# Designing a nanobody against a bacterial MORN repeat variant

The site on this bacterial MORN repeat variant posed a mixed chemical problem. Methionines and aromatic rings lay among acidic and polar side chains, so a binder had to cover greasy surface without stranding groups that need water or a hydrogen-bond partner.

Target sequence: MKALLFFSCYLMVATLVTSDGGNITNEKISLEGVWELQNQQMYEDGTVSEIMENENGYRQVKMYSKGKVMWTRNDPSDSNEWFGYGTYTIKNGMLEERLEYASGPMMKVVDTTQVFRFELVMEKKAYQQIQLDDDGNRFHGESYTRVE

Starting nanobody: QVQLQESGGGLVQAGGSLRLSCAASERSKKIKIYGWFRQGPGKEREFAAAIPRPTPNTYYADSVKGRFTISRDNDKNTVYLQMNSLKPDDTAVYYCAAARFFNISYLIREDKYDYWGQGTQVTVSS

Computed backbone of the complex, before any changes:
Amino acid sequence: MKALLFFSCYLMVATLVTSDGGNITNEKISLEGVWELQNQQMYEDGTVSEIMENENGYRQVKMYSKGKVMWTRNDPSDSNEWFGYGTYTIKNGMLEERLEYASGPMMKVVDTTQVFRFELVMEKKAYQQIQLDDDGNRFHGESYTRVE
Amino acid sequence: QVQLQESGGGLVQAGGSLRLSCAASERSKKIKIYGWFRQGPGKEREFAAAIPRPTPNTYYADSVKGRFTISRDNDKNTVYLQMNSLKPDDTAVYYCAAARFFNISYLIREDKYDYWGQGTQVTVSS
Repeated sequence: MKALLFFSCYLMVATLVTSDGGNITNEKISLEGVWELQNQQMYEDGTVSEIMENENGYRQVKMYSKGKVMWTRNDPSDSNEWFGYGTYTIKNGMLEERLEYASGPMMKVVDTTQVFRFELVMEKKAYQQIQLDDDGNRFHGESYTRVE
Repeated sequence: QVQLQESGGGLVQAGGSLRLSCAASERSKKIKIYGWFRQGPGKEREFAAAIPRPTPNTYYADSVKGRFTISRDNDKNTVYLQMNSLKPDDTAVYYCAAARFFNISYLIREDKYDYWGQGTQVTVSS
């Protein structure tokens, strides 16, 4: 496990420069598109202590479009289904997601008034969302790569 | 290796209260989720409450939401389940459990909890 893999994530905003008759515009990197989960991280004392790889057919896909988010999970070891749909915003490097609805098991552990907040570490074709604890220390992360 | 020991079970009249305690060993820093599960007579064990560590949120099964409160004391490595407005249907063996890995789907999956206490009996008379 190397902290250097996550240091490159500081360069999360890619600026697309287009030349249009002498004008140059910046394009913000966005979550728009389809993303596949690569692994998860457990944090202890602000540093990664364990990496959870996807095993036994485990997959999770997240899609972001025009302020909407949805995700689905395939986990052959789990008889429950896990998915959610809702809205998202990004503010000051924080990703906020609100569920509108979700699978039955998900709704047993959360409700639609809950706001999920993540530190967002963003690159062109990869992002990480990191749940923080009460003191603002990193607790659990998910790393995604862009499909589309 | 984490060891868990529950206490505080007993007999209580309907409408009453009990507070369960779950003491964890010195290695509790590796624990990401503490949970309470319960198994009523003739029933499968079911999720009751969970508190991920460290996190602001607590999670409850619908059957106990509003009546039970899970909390923890980090200095004592102890997790509590305050049970109020008890009903005969709350009669069960209550198990404390702990998980090394966090995912929100793990809160209700007993197979994701690595360490288990022996259980404490709660009996609610009508």

All structures and effects on binding described here came from computation, and none was measured. Residues are numbered sequentially along each chain, not by an antibody scheme. Each candidate carried swaps in the nanobody and was compared with the parent, the best design up to that point.

## Candidate 1: proline 54 to isoleucine, arginine 109 to lysine

Pro54 in CDR2 rested against target Asp133 and Phe139. Arg109 in CDR3 formed salt bridges with target Asp75 and Asp78 and hydrogen-bonded to Ser77. Predicted binding was much weaker, and the parent stayed. No reliable pose emerged. Lysine may have failed to reproduce arginine's branched bonding network, but either swap could have been responsible.

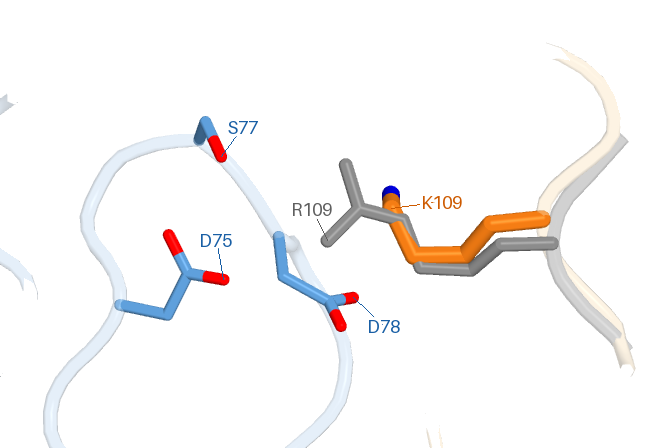
Arginine 109 to lysine, with the old side chain gray, the new one orange, and target Asp75, Ser77 and Asp78 blue. Here and below, any dashes link polar atoms that lie close in one sampled model; only those that persist from model to model count as bonds in the text.

## Candidate 2: lysine 32 to leucine, threonine 55 to glutamine

Lys32 in CDR1 lay against target Met42 and Phe139 and paired with Glu44, while Thr55 in CDR2 grazed target Asp134. Predicted affinity decreased sharply, and both swaps were dropped. Leu32 kept the packing without the salt bridge, and Gln55 reached target Phe139 and the Leu132 backbone. Binder residues 101 to 103 also lost contacts, suggesting that the disturbance spread to CDR3.

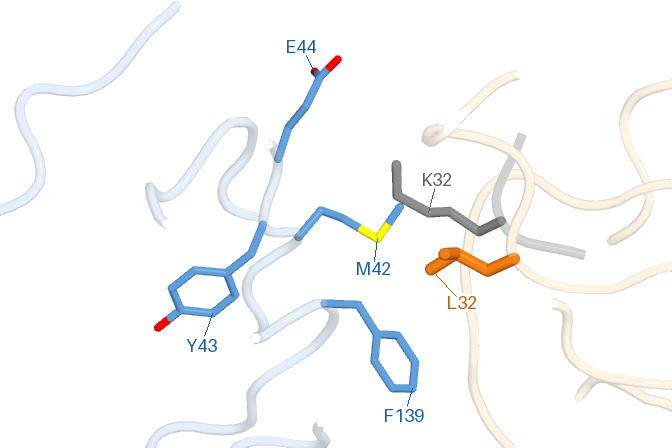
Lysine 32 to leucine, with target Met42, Tyr43, Glu44 and Phe139.

## Candidate 3: asparagine 103 to leucine

Asn103 in CDR3 hydrogen-bonded to target Gln40 and Arg73. The modelled interaction got weaker, so the parent stood. Leucine touched Gln40 but could make neither bond, and the binder's neighboring Phe102 lost its hold on target His140. This polar spot probably needed the amide's bonding ability as well as its size.

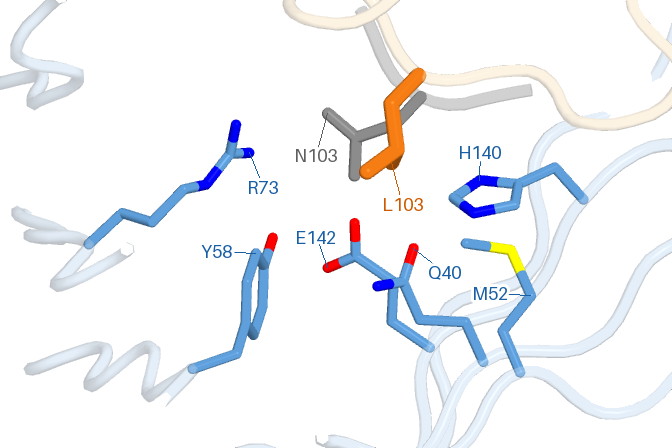
Asparagine 103 to leucine, with target residues including Gln40, Arg73 and His140.

## Candidate 4: lysine 29 to threonine

Lys29 in CDR1 only brushed target Glu44. Predicted binding was essentially unchanged, and the swap was not kept. Thr29 skimmed target Glu44 and Asp45. Binder Lys32 lost its salt bridge to Glu44, while binder Asp62 gained one with target Lys108. These changes may have been minor or may have cancelled.

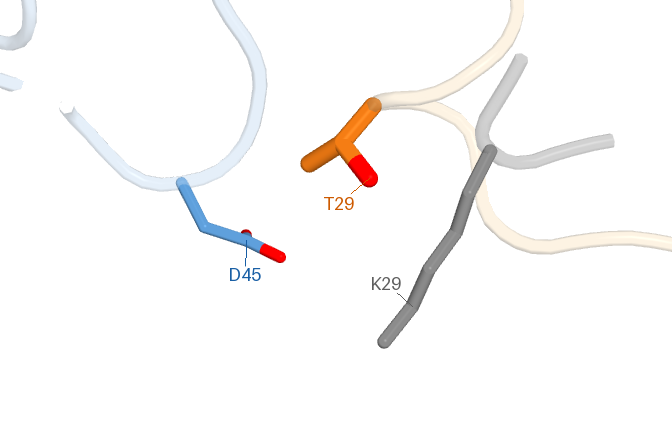
Lysine 29 to threonine, beside target Asp45.

## Candidate 5: phenylalanine 102 to asparagine, isoleucine 104 to phenylalanine

In CDR3, Phe102 nestled against target Phe139 and His140, its backbone hydrogen-bonding to the latter. Ile104 covered target Met106 and Val109. Predicted binding was greatly reduced, and the pair was discarded. The nanobody could not be placed with confidence. Removing one ring may have cost packing and adding another may have caused crowding, but their effects were not separated.

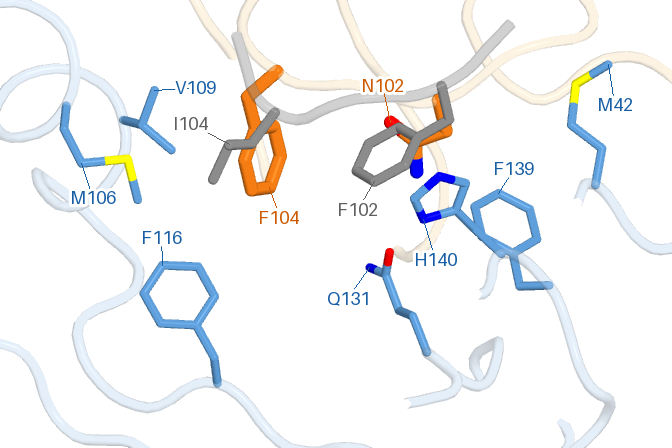
Phenylalanine 102 to asparagine and isoleucine 104 to phenylalanine, with target residues including Met106, Val109, Phe139 and His140.

## Candidate 6: asparagine 57 to isoleucine, phenylalanine 102 to histidine

Asn57 in CDR2 had no consistent partner, whereas Phe102 engaged target Phe139 and His140. Predicted affinity decreased, leaving the parent in place. Ile57 reached target Thr113. His102 kept the backbone bond and touched target Met42 and Phe139, but no longer packed against His140. A smaller, more polar ring may have fitted less well, although Ile57 could also have contributed.

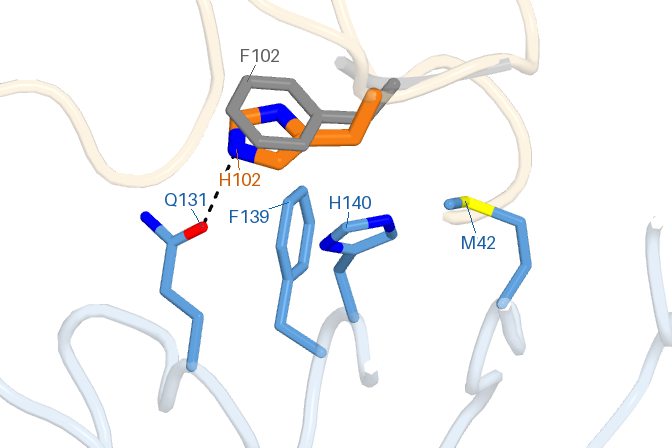
Phenylalanine 102 to histidine, with target Met42, Gln131, Phe139 and His140.

## Candidate 7: phenylalanine 102 to tryptophan

Here the ring lying against target Phe139 and His140 was swapped alone. Predicted affinity stayed about level, and phenylalanine remained. Trp102 preserved the packing and backbone bond and added a hydrogen bond to target Gln131. A large aromatic ring apparently sufficed, with the extra bond perhaps only repaying the cost of displacing water.

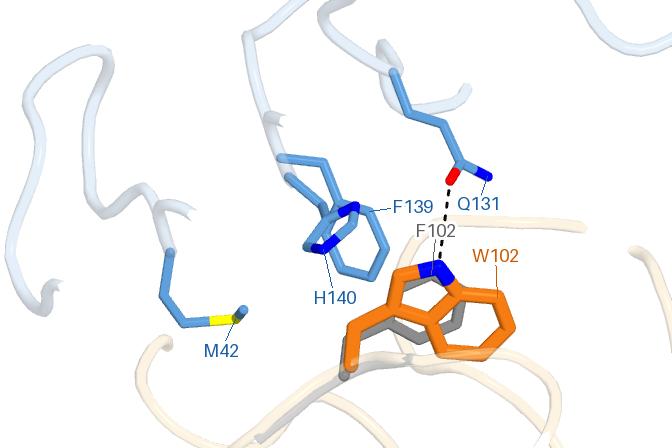
Phenylalanine 102 to tryptophan, with target Met42, Gln131, Phe139 and His140.

## Candidate 8: leucine 107 to valine

Leu107 in CDR3 leaned on target Val109. The modelled interaction was about as strong as before, and the parent was retained. The shorter valine made no lasting contact, while binder Asp62 paired with target Lys108. The leucine's contact probably contributed little.

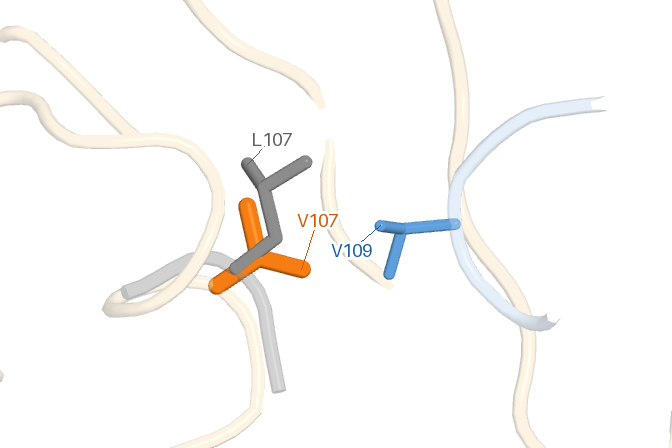
Leucine 107 to valine, beside target Val109.

## Candidate 9: proline 54 to valine, asparagine 103 to lysine

Pro54 touched target Asp133 and Phe139, and Asn103 bonded to target Gln40 and Arg73. Predicted binding was far weaker, and neither swap survived. Val54 kept the packing and added a backbone bond with target Asp134. Lys103 bonded to target Tyr58 and paired with Glu142, but brought its positive charge close to Arg73. That repulsion may have outweighed the new bonds, though valine's share was unknown.

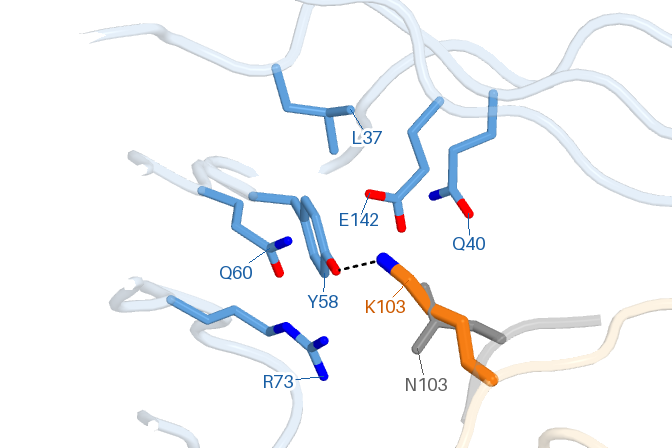
Asparagine 103 to lysine, with target residues including Gln40, Tyr58, Arg73 and Glu142.

## Candidate 10: lysine 29 to arginine

The parent's Lys29 made only glancing contact with target Glu44. Predicted binding hardly changed, so lysine stayed. Arg29 formed a salt bridge with target Asp45 as binder Lys32 lost its own with Glu44. One exposed ion pair seemed to replace another without net benefit.

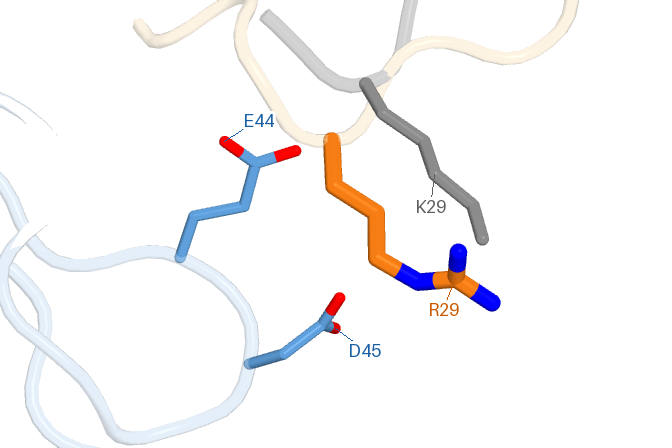
Lysine 29 to arginine, with target Glu44 and Asp45.

## Candidate 11: serine 28 to threonine, isoleucine 108 to proline

Ser28 in CDR1 had no stable target contact, while Ile108 in CDR3 sat against target Trp82 and Pro105. Predicted binding improved, and this candidate became the parent. Thr28 still had no partner, and Pro108 kept only Trp82. Elsewhere, binder Pro54, Asn57 and Thr58 gained hydrogen bonds to target Asp134, Thr113 and Thr112, respectively. The swapped residues' own contacts did not explain the gain, which may have reflected a reseating of CDR2.

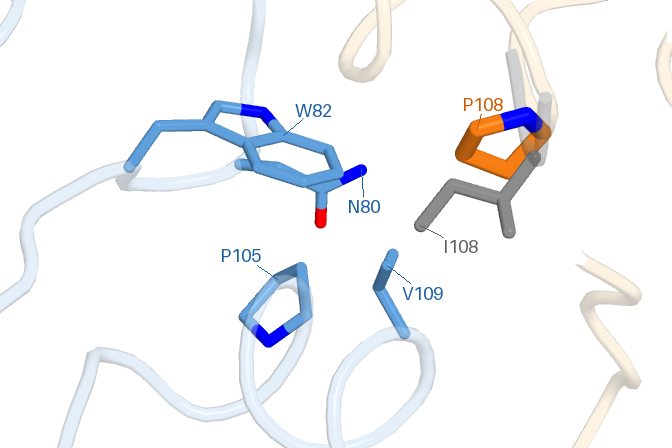
Isoleucine 108 to proline, with target Asn80, Trp82, Pro105 and Val109.

## Candidate 12: proline 52 to serine, proline 54 to glycine

In CDR2, Pro52 lacked a regular partner. Pro54 met target Asp133 and Phe139 and shared a backbone bond with Asp134. Predicted affinity increased, and both swaps were carried forward. Ser52 grazed Phe139, while Gly54 kept the backbone bond but lost the packing. The bonds to target Thr112 and Thr113 also disappeared, so contacts alone did not account for the result. Removing rigid prolines perhaps let the loop settle with less strain.

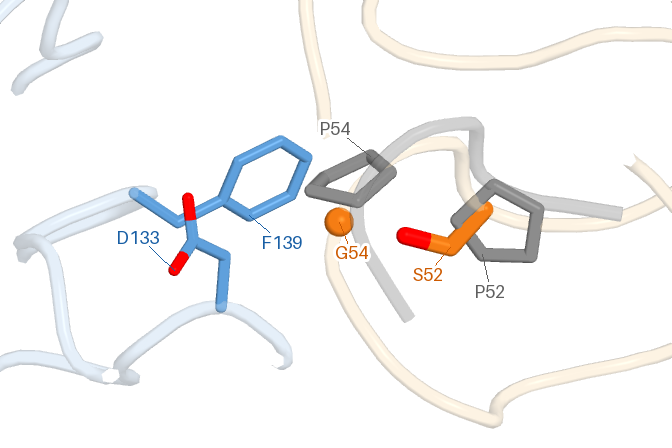
Proline 54 to glycine and proline 52 to serine, with target Asp133 and Phe139.

## Candidate 13: proline 108 to isoleucine

This swap restored the starting residue where Pro108 touched target Trp82. The modelled interaction got stronger, making this the new parent. Ile108 also lay against Trp82. Binder Pro56 gained contact with target Gln114, and binder Asn57 bonded to the backbone of target Val109, although other contacts, including Gly54's backbone bond, were lost. Isoleucine was preferred in this setting, so candidate 11's gain may have come from Thr28 or depended on the earlier CDR2 sequence.

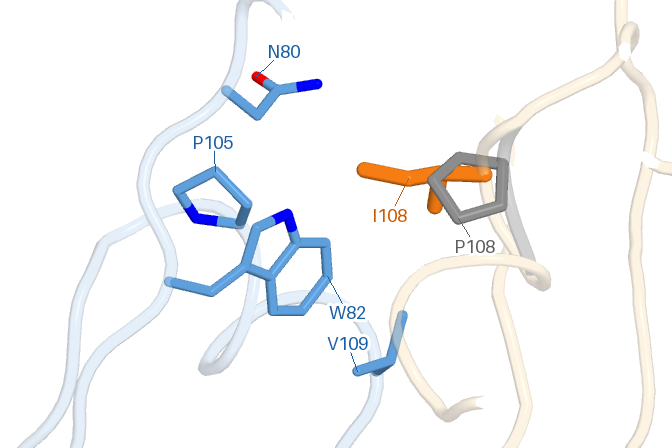
Proline 108 to isoleucine, with target Asn80, Trp82, Pro105 and Val109.

## Candidate 14: glycine 54 to valine, tyrosine 106 to serine

Gly54 lightly touched target residues 132 to 134 and Phe139, and Tyr106 in CDR3 covered target Met52. Predicted affinity fell steeply, and the parent stayed. Val54 pressed against target Asp133 and Phe139, but binder Thr55 lost target Gln131, and Ser106 found no steady partner. Uncovering the methionine, crowding CDR2, or both could have caused the drop.

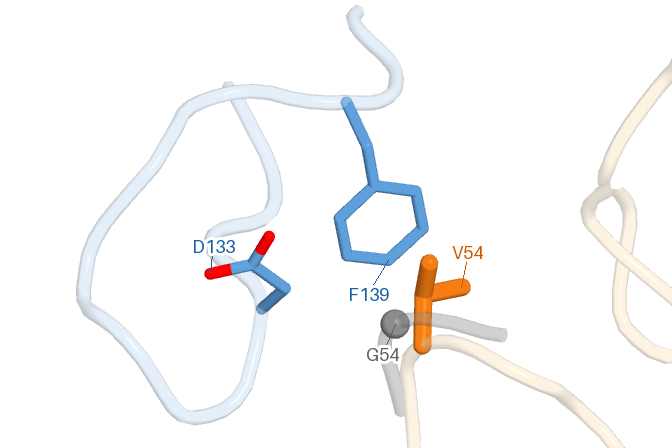
Glycine 54 to valine, with target Asp133 and Phe139.

## Candidate 15: lysine 30 to leucine, isoleucine 104 to threonine

Lys30 in CDR1 skimmed target Glu44, while Ile104 rested on target Met106 and Val109. Predicted binding was reduced, and the swaps were set aside. Leu30 remained marginal, and Thr104 only brushed target Arg73, Trp82 and Met106. Lost hydrophobic packing was the likelier cause, although that swap was not isolated and CDR2 contacts also shifted.

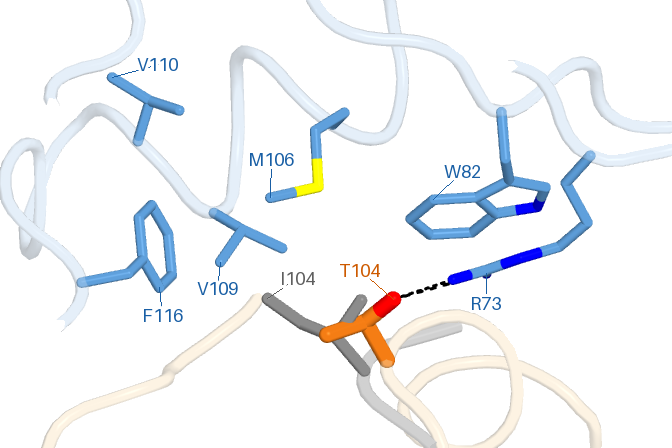
Isoleucine 104 to threonine, with target residues including Arg73, Trp82, Met106 and Val109.

## Candidate 16: phenylalanine 102 to leucine, arginine 109 to serine

Phe102 held target Phe139 and His140, and Arg109 linked target Asp75, Ser77 and Asp78. Predicted binding was much weaker, and the parent remained. There was no trustworthy pose to inspect. Losing an aromatic ring and a charged network together plausibly left CDR3 poorly anchored.

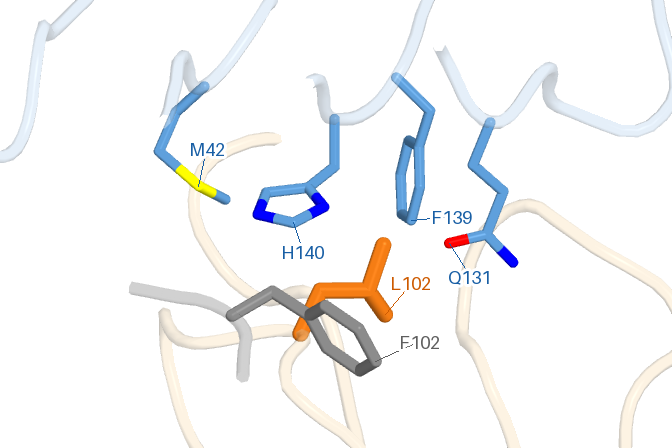
Phenylalanine 102 to leucine, with target Met42, Gln131, Phe139 and His140.

## The resulting design

Candidate 13 was the best overall, with far stronger predicted binding than the start and a confidently modelled interface. It carried serine 28 to threonine, proline 52 to serine and proline 54 to glycine, leaving the CDR3 sequence as it began.

Final sequence: QVQLQESGGGLVQAGGSLRLSCAASERTKKIKIYGWFRQGPGKEREFAAAISRGTPNTYYADSVKGRFTISRDNDKNTVYLQMNSLKPDDTAVYYCAAARFFNISYLIREDKYDYWGQGTQVTVSS

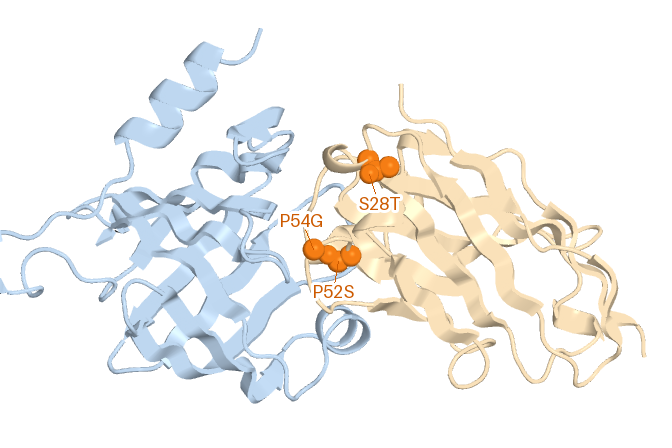
The whole final complex, with the target pale blue, the binder pale orange, and side chains that differ from the start as orange spheres.

## What the predictions favored

CDR3 carried much of the interface. The predictions favored a large aromatic at binder position 102, against target Phe139 and His140, and a small neutral amide at 103, bonding to target Gln40, Tyr58 and Arg73. Paired swaps gave less direct support for isoleucine at 104 on target Met106 and Val109, tyrosine at 106 on target Met52, arginine at 109 between target Asp75 and Asp78, and lysine at 32 along target Met42 and Phe139. In the final setting, isoleucine at 108 was preferred to proline beside target Trp82.

In CDR2, the predictions favored serine at 52 together with glycine at 54, while positions 29 and 107 tolerated the swaps tried. The choices to avoid, mostly judged from paired swaps, were a hydrophobic or positive side chain at 103, a smaller one at 102, a polar or aromatic one at 104, and a beta-branched one at 54.